# Reading a Mixed Polar and Greasy Surface on an RBR-Type E3 Ubiquitin Transferase

The target is an RBR-type E3 ubiquitin transferase from rainbow trout (*Oncorhynchus mykiss*), possibly a single domain of it. The site poses a chemical problem: oily side chains lie close to histidine, acidic and basic residues, so a binder must bury grease without stranding charge. The binder is a 64-residue miniprotein with an N-terminal loop and two helices that face the target.

A structure prediction model produced every structure and every binding outcome described here; none was measured in a laboratory.

Target sequence: MANNSSPDQGQSQGQGPIANSSPSQPLGQAGAVVASSTQPNVVVYCKLCLSEHPSAATSTLHTCDCVFCTPCLQQYVQLAIREGGGSPVTCPDMACQRTGVLLHSEIACFAPADQVELYQRLEFERGTVPFISISMLVR

Starting binder sequence: QALKNLSKKEKLEELIAIIEIYFRYSSRAIKSAKSGEELKRILRRFRKNIREFKRAFEEILKMD

Folding the sequences together gives this model.
């Protein structure tokens, strides 16, 4: 009876941050190298604030490709830093199929420098940086 | 395991970011050491972590 095959569903409980199941990333183009001189007037729906935003005001998480408006993602990351004690910051979308994790460059992008320093110090003191983060990269 | 979807280059970039953070805070810990014994503990841990970084680097380079 060694079936531990359902780890991904336990995160989809609505226990806090609004989950976002944004549709596909707007990169459905066929790889054509378009000069893209036309400004996209594409809007993107953000599940965190339940509103549409111009794509220029949104950010895409690199590991899972989920998209949120940049202000909501900033608020989420700053809250996660304050409450998480240095643990990995995960995608706010409770339905995220890839169970996304924010890269260190992304955390630095979405929080002010003093909070990034707090996160990095807590992460170092917790011991997660050399062990947990590295094991996630090499699996 | 979202990190499995990263390319080799992206994994190396994240590993480098982790290493830079670790060096910064380790340097602060070394400068703050109050005794030779504390310094020895910090340096021993530092050497252990360097070996882990090397192993991770080698593992990522093997991925194709």
């Amino acid at each position: 009876m060694a079936n531990n095959s359902s780890p991904d569903q336990g995160q989809s409980q609505g226990q806090g941050p609004i989950a976002n199941s944004s549709p596909s990333q707007p990169l459905g183009q066929a790889g054509a190298v378009v000069a893209s001189s036309t400004q996209p007037n594409v809007v993107v729906y953000c599940k965190l604030c339940l509103s549409e935003h111009p794509s220029a005001a949104t950010s895409t998480l690199h590991t899972c490709d989920c998209v949120f408006c940049t202000p909501c993602l900033q608020q989420y990351v700053q809250l996660a830093i304050r409450e998480g004690g240095g643990s990995p910051v995960t995608c706010p979308d409770m339905a995220c199929q890839r169970t996304g994790v924010l890269l260190h460059s992304e955390i630095a992008c979405f929080a002010p420098a003093d909070q990034v320093e707090l996160y990095q110090r807590l992460e170092f003191e917790r011991g997660t940086v050399p062990f947990i983060s590295i094991s996630m990269l090499v699996r | 395991q979202a990190l499995k979807n990263l390319s080799k280059k992206e994994k190396l970039e994240e590993l480098i970011a982790i290493i830079e953070i670790y060096f910064r805070y380790s340097s602060r810990a070394i400068k703050s050491a109050k005794s030779g014994e504390e310094l020895k503990r910090i340096l021993r841990r530092f050497r252990k972590n360097i070996r882990e970084f090397k192993r991770a680097f080698e593992e990522i380079l093997k991925m194709d």

The starting binder is the first reference. Each step alters the current reference, and a variant replaces it only if predicted to bind better.

## The N-terminal loop and the start of helix 1

For binding to the target, is the variant with leucine 3 to phenylalanine and glutamate 14 to methionine an upgrade or a downgrade?

A large downgrade, by prediction, so the reference stands. In the reference, the binder's loop residue Leu3 touches the target's Thr63, Met136 and Leu137. On helix 1, its Glu14 hydrogen-bonds to the target's His104, side chain and backbone, and lies against Leu103 and Leu137. The variant has no placement the model trusts. Methionine cannot replace a carboxylate's hydrogen bonds, which may matter, but the larger Phe3 could also contribute.

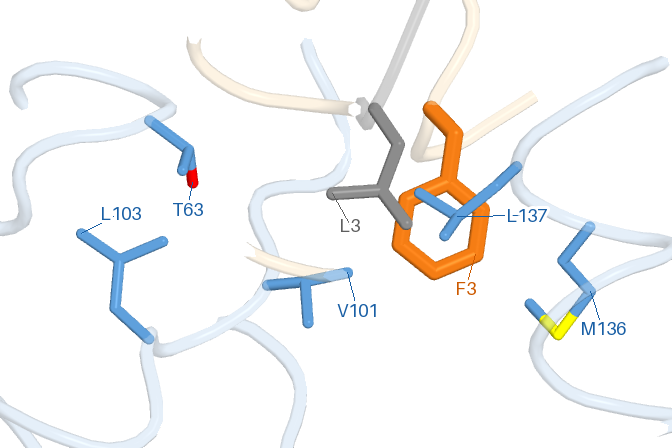
Leucine 3 to phenylalanine near the target's Thr63, Val101, Leu103, Met136 and Leu137, with the old side chain gray, the new one orange and target residues blue. Dashes in these pictures mark polar contacts in a single prediction; the text goes by what most predictions agree on, which may be fewer bonds.

Can you tell me, please, whether binding to the target gets worse or better with glutamate 10 to histidine and glutamate 14 to isoleucine?

Much worse, most likely, and the reference is kept. The binder's Glu10, near the start of helix 1, hydrogen-bonds to the target's His62, while Glu14 holds His104 as before. With both replaced, the model finds no reliable pose. Isoleucine is nonpolar and cannot form Glu14's hydrogen bonds, a plausible cause that this pair cannot isolate.

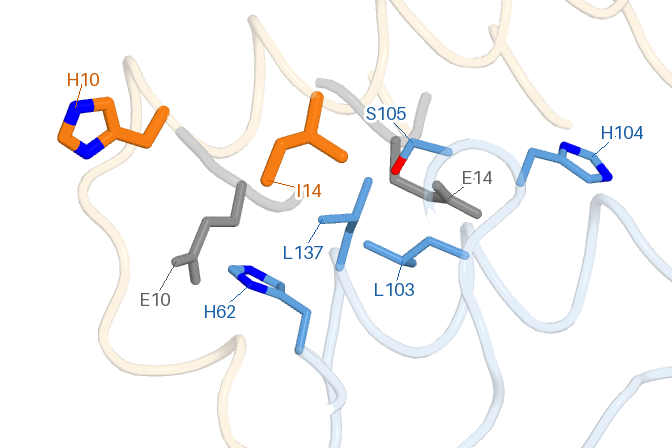
Glutamate 14 to isoleucine and glutamate 10 to histidine, with the target's His62, Leu103, His104, Ser105 and Leu137.

Could you give me your best estimate of whether leucine 3 to alanine, glutamate 10 to glutamine and isoleucine 18 to valine together strengthen, weaken or preserve binding to the target?

They strengthen it greatly, by this computed estimate, and all three carry forward. Yet the changed residues touch less: Ala3 keeps only the target's Met136, Gln10 merely grazes His62, and Val18, midway along helix 1, sits lightly by His104, Val129 and Ser133. Elsewhere, the binder's Asn5 gains hydrogen bonds to the target's Asp65 and Arg98. Perhaps smaller side chains let the loop settle better, but the three changes cannot be separated.

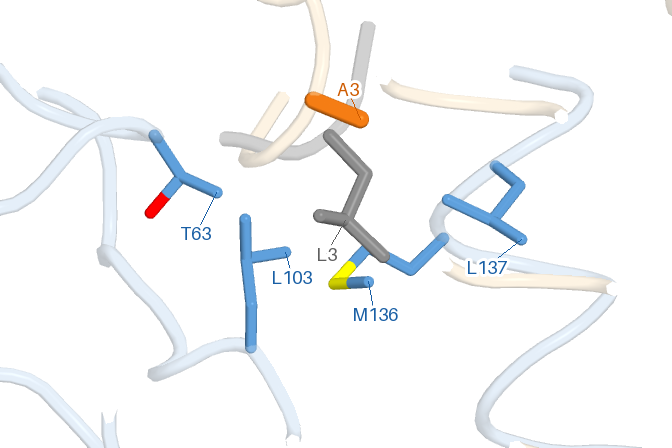
Leucine 3 to alanine beside the target's Thr63, Leu103, Met136 and Leu137.

## The middle of helix 1 and its neighbors

Explain how alanine 2 to proline and tyrosine 25 to glutamine change binding to the target.

They are predicted to boost it, and both carry forward. In the loop, Pro2 keeps the target's Met136 and adds Val101. On helix 1, Tyr25 hydrogen-bonds to the backbone of the target's Glu117; Gln25 bonds to Glu117 too, and still covers Gln120, Arg121 and Phe124. The binder's Arg24 and Arg28 also gain salt bridges, to the target's Glu117 and Glu125. Those opposite-charge pairs may help, though neither change can claim them alone.

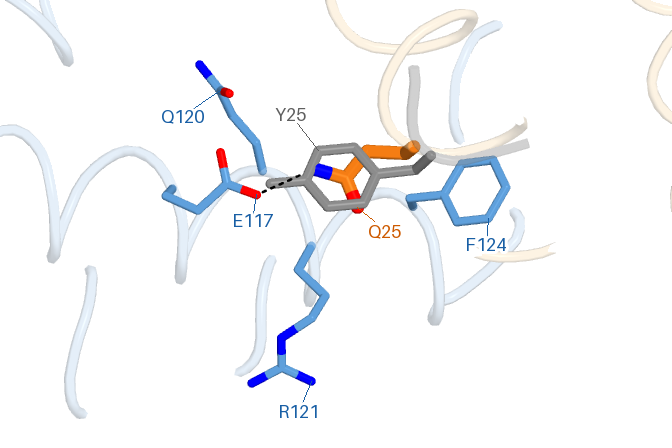
Tyrosine 25 to glutamine facing the target's Glu117, Gln120, Arg121 and Phe124.

I'm deciding whether to order the variant with tyrosine 22 to phenylalanine and asparagine 49 to threonine. Does it bind the target better or worse than the reference?

Better; binding is predicted to improve, and both changes carry forward. On helix 1, residue 22 rests on the target's Phe124 before and after. On helix 2, Asn49 sits against the target's Pro130, which Thr49 only skims. Phe22 loses a hydroxyl that had no listed partner, so a fully nonpolar ring may suit Phe124 better. The contacts hardly change otherwise, and they leave the gain only partly explained.

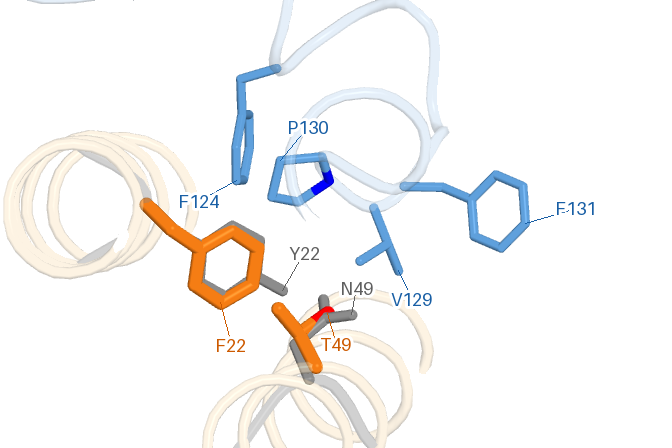
Tyrosine 22 to phenylalanine and asparagine 49 to threonine near the target's Phe124, Val129, Pro130 and Phe131.

## From the loop across to helix 2

Do alanine 3 to histidine and alanine 29 to glutamate confer improved recognition of the target?

No, recognition is predicted to worsen, and the reference stays. This happens despite new contacts: His3 reaches the target's Thr63, Gly100, Val101 and Met136 and hydrogen-bonds to the backbone of Thr99. On helix 1, Glu29 still lies on the target's Phe124, as Ala29 does, but the binder's neighboring Ser26 loses that residue. A charged group against an oily ring is a likely cost, though His3 may share the blame.

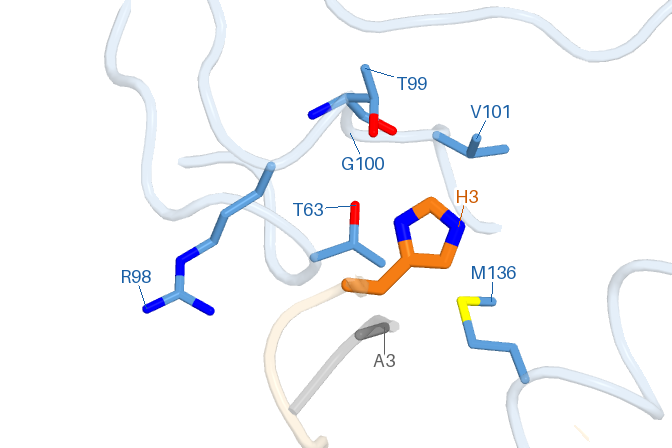
Alanine 3 to histidine with the target's Thr63, Arg98, Thr99, Gly100, Val101 and Met136.

For binding to the target, is the variant with glutamine 25 to tyrosine, arginine 45 to lysine and glutamate 52 to lysine an upgrade or a downgrade?

A downgrade, by prediction, so none of the three is kept. Tyr25 again bonds to the backbone of the target's Glu117. On helix 2, Arg45 both hydrogen-bonds to the backbone of the target's Phe124 and packs against Phe124 and Gly127; Lys45 keeps only the bond. Lys52 gains fuller contact with the target's Ile134. The binder's Arg24 also loses its salt bridge to Glu117. Lysine's slimmer end may cover Phe124 less well, but the cause is not isolated.

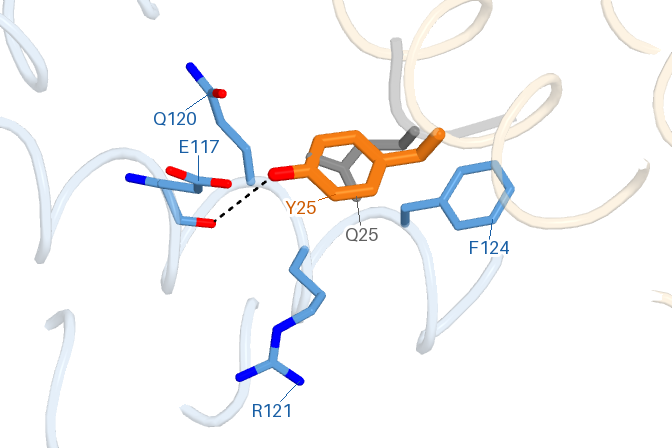
Glutamine 25 to tyrosine beside the target's Glu117, Gln120, Arg121 and Phe124.

Can you tell me, please, whether binding to the target gets worse or better with glutamate 14 to tyrosine and glutamate 52 to tryptophan?

Much worse, most likely; the reference remains. The model cannot place this variant with confidence. The binder's Glu52 only brushes the target's Ile134, whereas Glu14 is tied to His104 by hydrogen bonds. Tyrosine is polar at its tip but bulkier and uncharged, so it may fit Glu14's place poorly. Trp52 could also contribute.

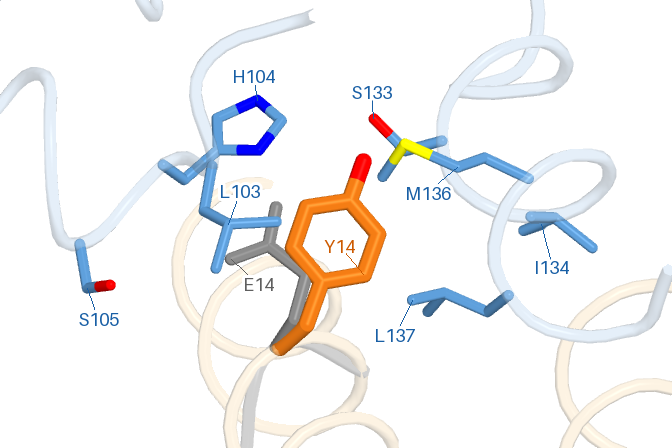
Glutamate 14 to tyrosine, laid onto the earlier design's pose, with the target's Leu103, His104, Ser105, Ser133, Ile134, Met136 and Leu137.

## The loop and the first half of helix 1

Could you give me your best estimate of whether alanine 3 to glycine and leucine 6 to arginine strengthen, weaken or preserve binding to the target?

They weaken it, by this computed estimate, and are not adopted. The binder's Leu6, at the end of the loop, nestles among the target's His62, Thr63 and Leu103; Arg6 keeps only His62. Gly3 skims Asp65 instead of Thr63. The pose shifts, and Glu14 gains hydrogen bonds to the target's Ser105 without rescuing the result. Charged arginine is probably a poor substitute for leucine beside Leu103, though Gly3 is a second suspect.

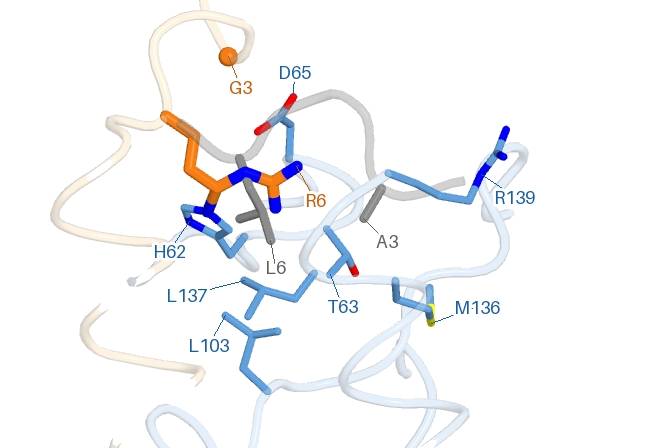
Leucine 6 to arginine and alanine 3 to glycine near the target's His62, Thr63, Asp65, Leu103, Met136, Leu137 and Arg139.

Explain how glutamate 14 to methionine and valine 18 to glutamine change binding to the target.

They are predicted to erode it severely, so the reference holds. The binder's Val18 now rests on the target's His104 and Pro130, one helical turn from Glu14. No trustworthy pose survives the two changes. Met14 again lacks the carboxylate that bonds to His104, while Gln18 puts a polar group where a small oily one sat. Either could be responsible.

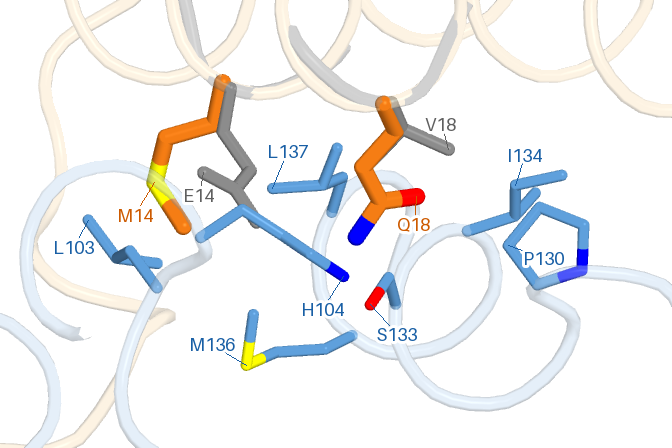
Glutamate 14 to methionine and valine 18 to glutamine, laid onto the earlier design's pose, with the target's Leu103, His104, Pro130, Ser133, Ile134, Met136 and Leu137.

I'm deciding whether to order the variant with lysine 11 to arginine and lysine 48 to arginine. Does it bind the target better or worse than the reference?

Neither; predicted binding is about the same, and the reference is unchanged. On helix 1, Lys11 hydrogen-bonds to the backbone of the target's Leu137 and lies against that residue. Arg11 does both and adds a bond to the backbone of Arg139. Residue 48, on helix 2, has no lasting target contact either way. Retaining the positive charge probably explains the small effect.

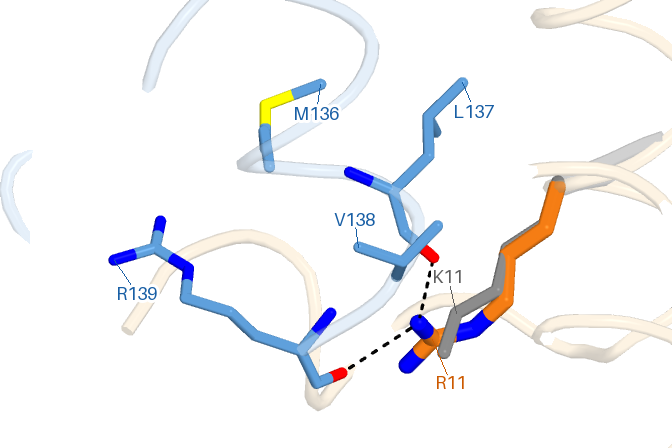
Lysine 11 to arginine near the target's Met136, Leu137, Val138 and Arg139.

Do leucine 15 to alanine and phenylalanine 22 to methionine confer improved recognition of the target?

No, recognition is predicted to worsen, and neither change is kept. On helix 1, residue 15 grazes the target's Leu137 before and after. Met22 stays on Phe124 and even reaches Pro130, but the binder's Lys11 loses its hydrogen bond to the backbone of Leu137. Methionine lacks the aromatic ring that Phe22 offers Phe124, one possible reason among several.

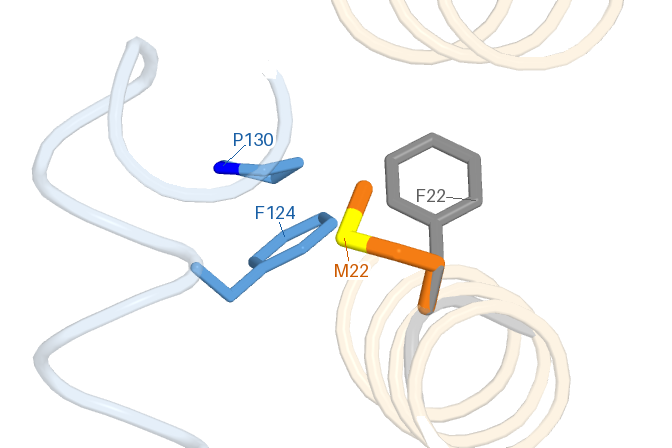
Phenylalanine 22 to methionine beside the target's Phe124 and Pro130.

For binding to the target, is the variant with leucine 6 to methionine, glutamine 10 to arginine and glutamate 14 to proline an upgrade or a downgrade?

A large downgrade, by prediction; the reference stands. The binder lands in a different pose, where Met6 and Arg10 hold no steady target contact and Pro14 only skims Thr90. All of Glu14's bonds to the target's His104 are gone. Proline tends to disrupt a helix, so it is a strong suspect, but three changes arrive together.

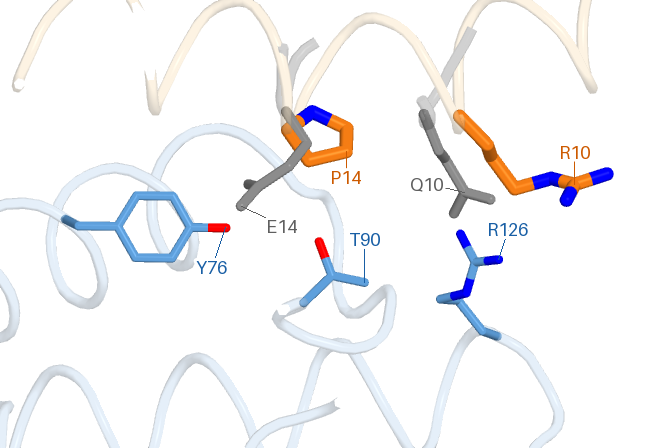
Glutamate 14 to proline and glutamine 10 to arginine, with the old binder laid onto the new pose, near the target's Tyr76, Thr90 and Arg126.

## From the loop to helix 2 and the later turns of helix 1

Can you tell me, please, whether binding to the target gets worse or better with alanine 3 to asparagine, arginine 45 to tyrosine and glutamate 52 to glycine?

Most likely neither, so the reference stays. Asn3 makes light contact with the target's Thr63, Arg98 and Met136, and Gly52 skims Ile134 much as Glu52 does. Tyr45 gives up Arg45's hydrogen bond to the backbone of Phe124 but still covers Phe124 and Gly127. Its aromatic ring may offset the lost bond.

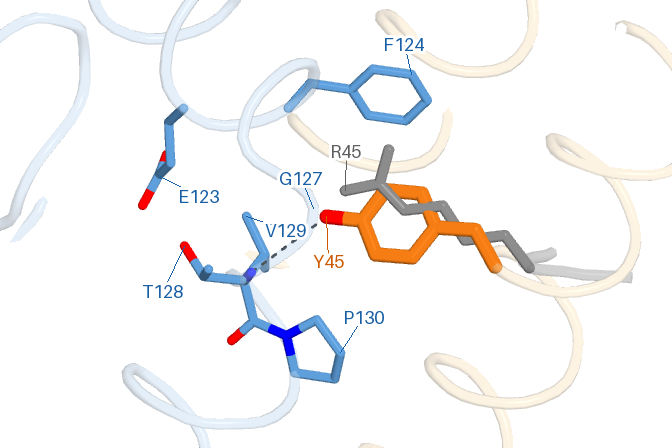
Arginine 45 to tyrosine with the target's Glu123, Phe124, Gly127, Thr128, Val129 and Pro130.

Could you give me your best estimate of whether asparagine 5 to glutamine and lysine 11 to methionine strengthen, weaken or preserve binding to the target?

They roughly preserve it, by this computed estimate, and the reference is retained. In the loop, Gln5 loses Asn5's hydrogen bonds to the target's Asp65 and Arg98. Met11 trades Lys11's hydrogen bond for contact with Ile134 and Leu137. The pose shifts, and the binder's Lys4 gains a backbone hydrogen bond to Thr63. New oily contact at Met11 may balance the polar losses.

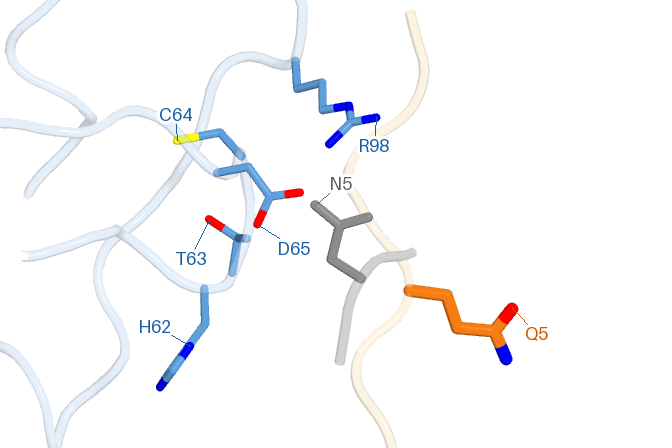
Asparagine 5 to glutamine near the target's His62, Thr63, Cys64, Asp65 and Arg98.

Explain how glutamate 14 to phenylalanine and arginine 28 to tyrosine change binding to the target.

They are predicted to erode it severely, and the reference is kept. No dependable pose emerges. Phe14 cannot form Glu14's hydrogen bonds to the target's His104. Farther along helix 1, Arg28 has a salt bridge to the target's Glu125, despite lying near the like-charged Arg121; uncharged Tyr28 cannot form that bridge. Both losses may count.

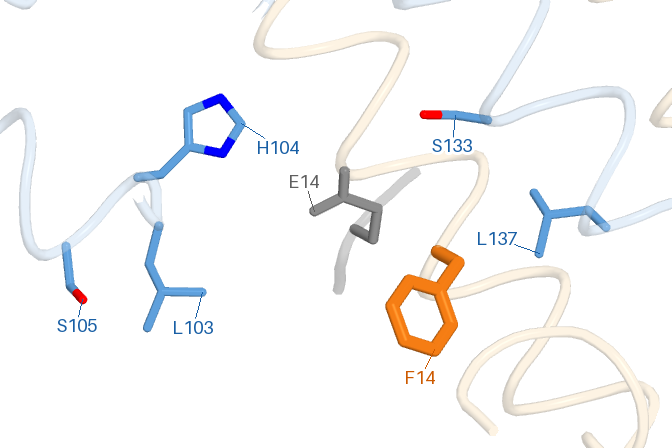
Glutamate 14 to phenylalanine near the target's Leu103, His104, Ser105, Ser133 and Leu137.

I'm deciding whether to order the variant with glutamine 25 to methionine, alanine 29 to isoleucine and arginine 45 to valine. Does it bind the target better or worse than the reference?

Much worse; binding is predicted to drop sharply, and the reference stands. Met25 still covers the target's Gln120, Arg121 and Phe124 but loses the hydrogen bond to Glu117. Ile29 stays on Phe124. Val45 loses every steady contact that Arg45 made, perhaps because it is too short to reach. The binder's Arg28 gains a salt bridge to Glu117, which evidently does not compensate.

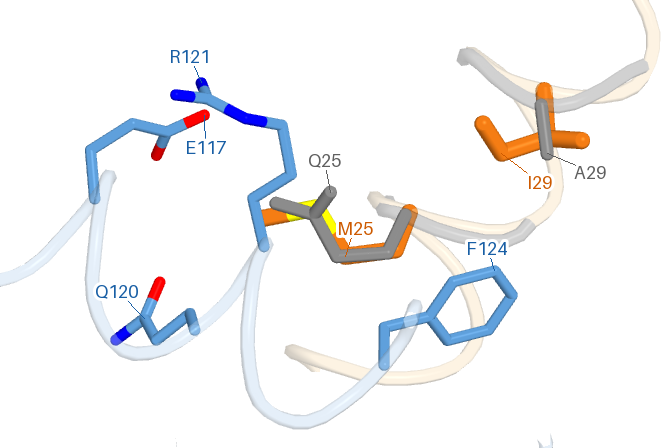
Glutamine 25 to methionine and alanine 29 to isoleucine with the target's Glu117, Gln120, Arg121 and Phe124.

The overall best is therefore the reference set by tyrosine 22 to phenylalanine and asparagine 49 to threonine, with the earlier carried changes. It is predicted to bind far better than the starting design.

Final binder sequence: QPAKNLSKKQKLEELIAVIEIFFRQSSRAIKSAKSGEELKRILRRFRKTIREFKRAFEEILKMD

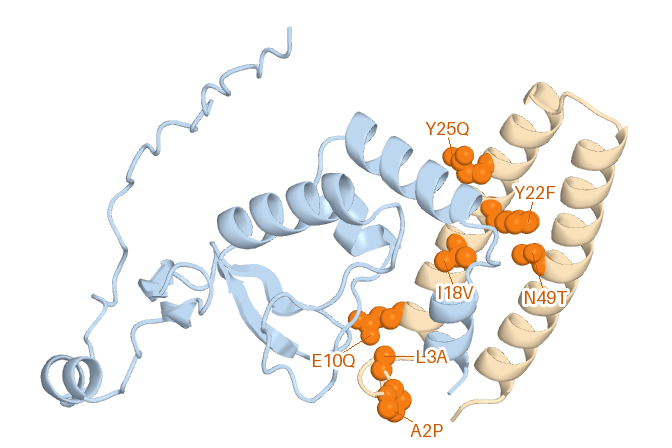
The whole final complex, with the target pale blue, the binder pale orange and the side chains that differ from the start shown as orange spheres.

## What this target wants from a binder

The predictions most consistently favor glutamate at binder position 14, where it hydrogen-bonds to the target's His104. Methionine, isoleucine, tyrosine, phenylalanine and proline there all accompany large predicted losses, though always with another change.

Around the target's Phe124, they favor phenylalanine at 22, glutamine at 25, small alanine at 29 and a side chain at 45 that can cover the ring. Arginine does this, and tyrosine seems tolerated; lysine and valine appear only in losing combinations. Arg24 and Arg28 suit the acidic Glu117 and Glu125.

Leucine at 6 and valine at 18 supply modest oily contact; polar or charged replacements there are best avoided, with the caveat that none was tried alone. At 3, alanine is favored and asparagine tolerated, while phenylalanine, histidine and glycine all sit in losing sets. Position 11 is forgiving: lysine, arginine and methionine come out about equal.

The broader lesson is that more contacts need not mean better predicted binding. What the predictions favor is polar partners for polar groups, oily cover for Phe124, and little bulk in the loop.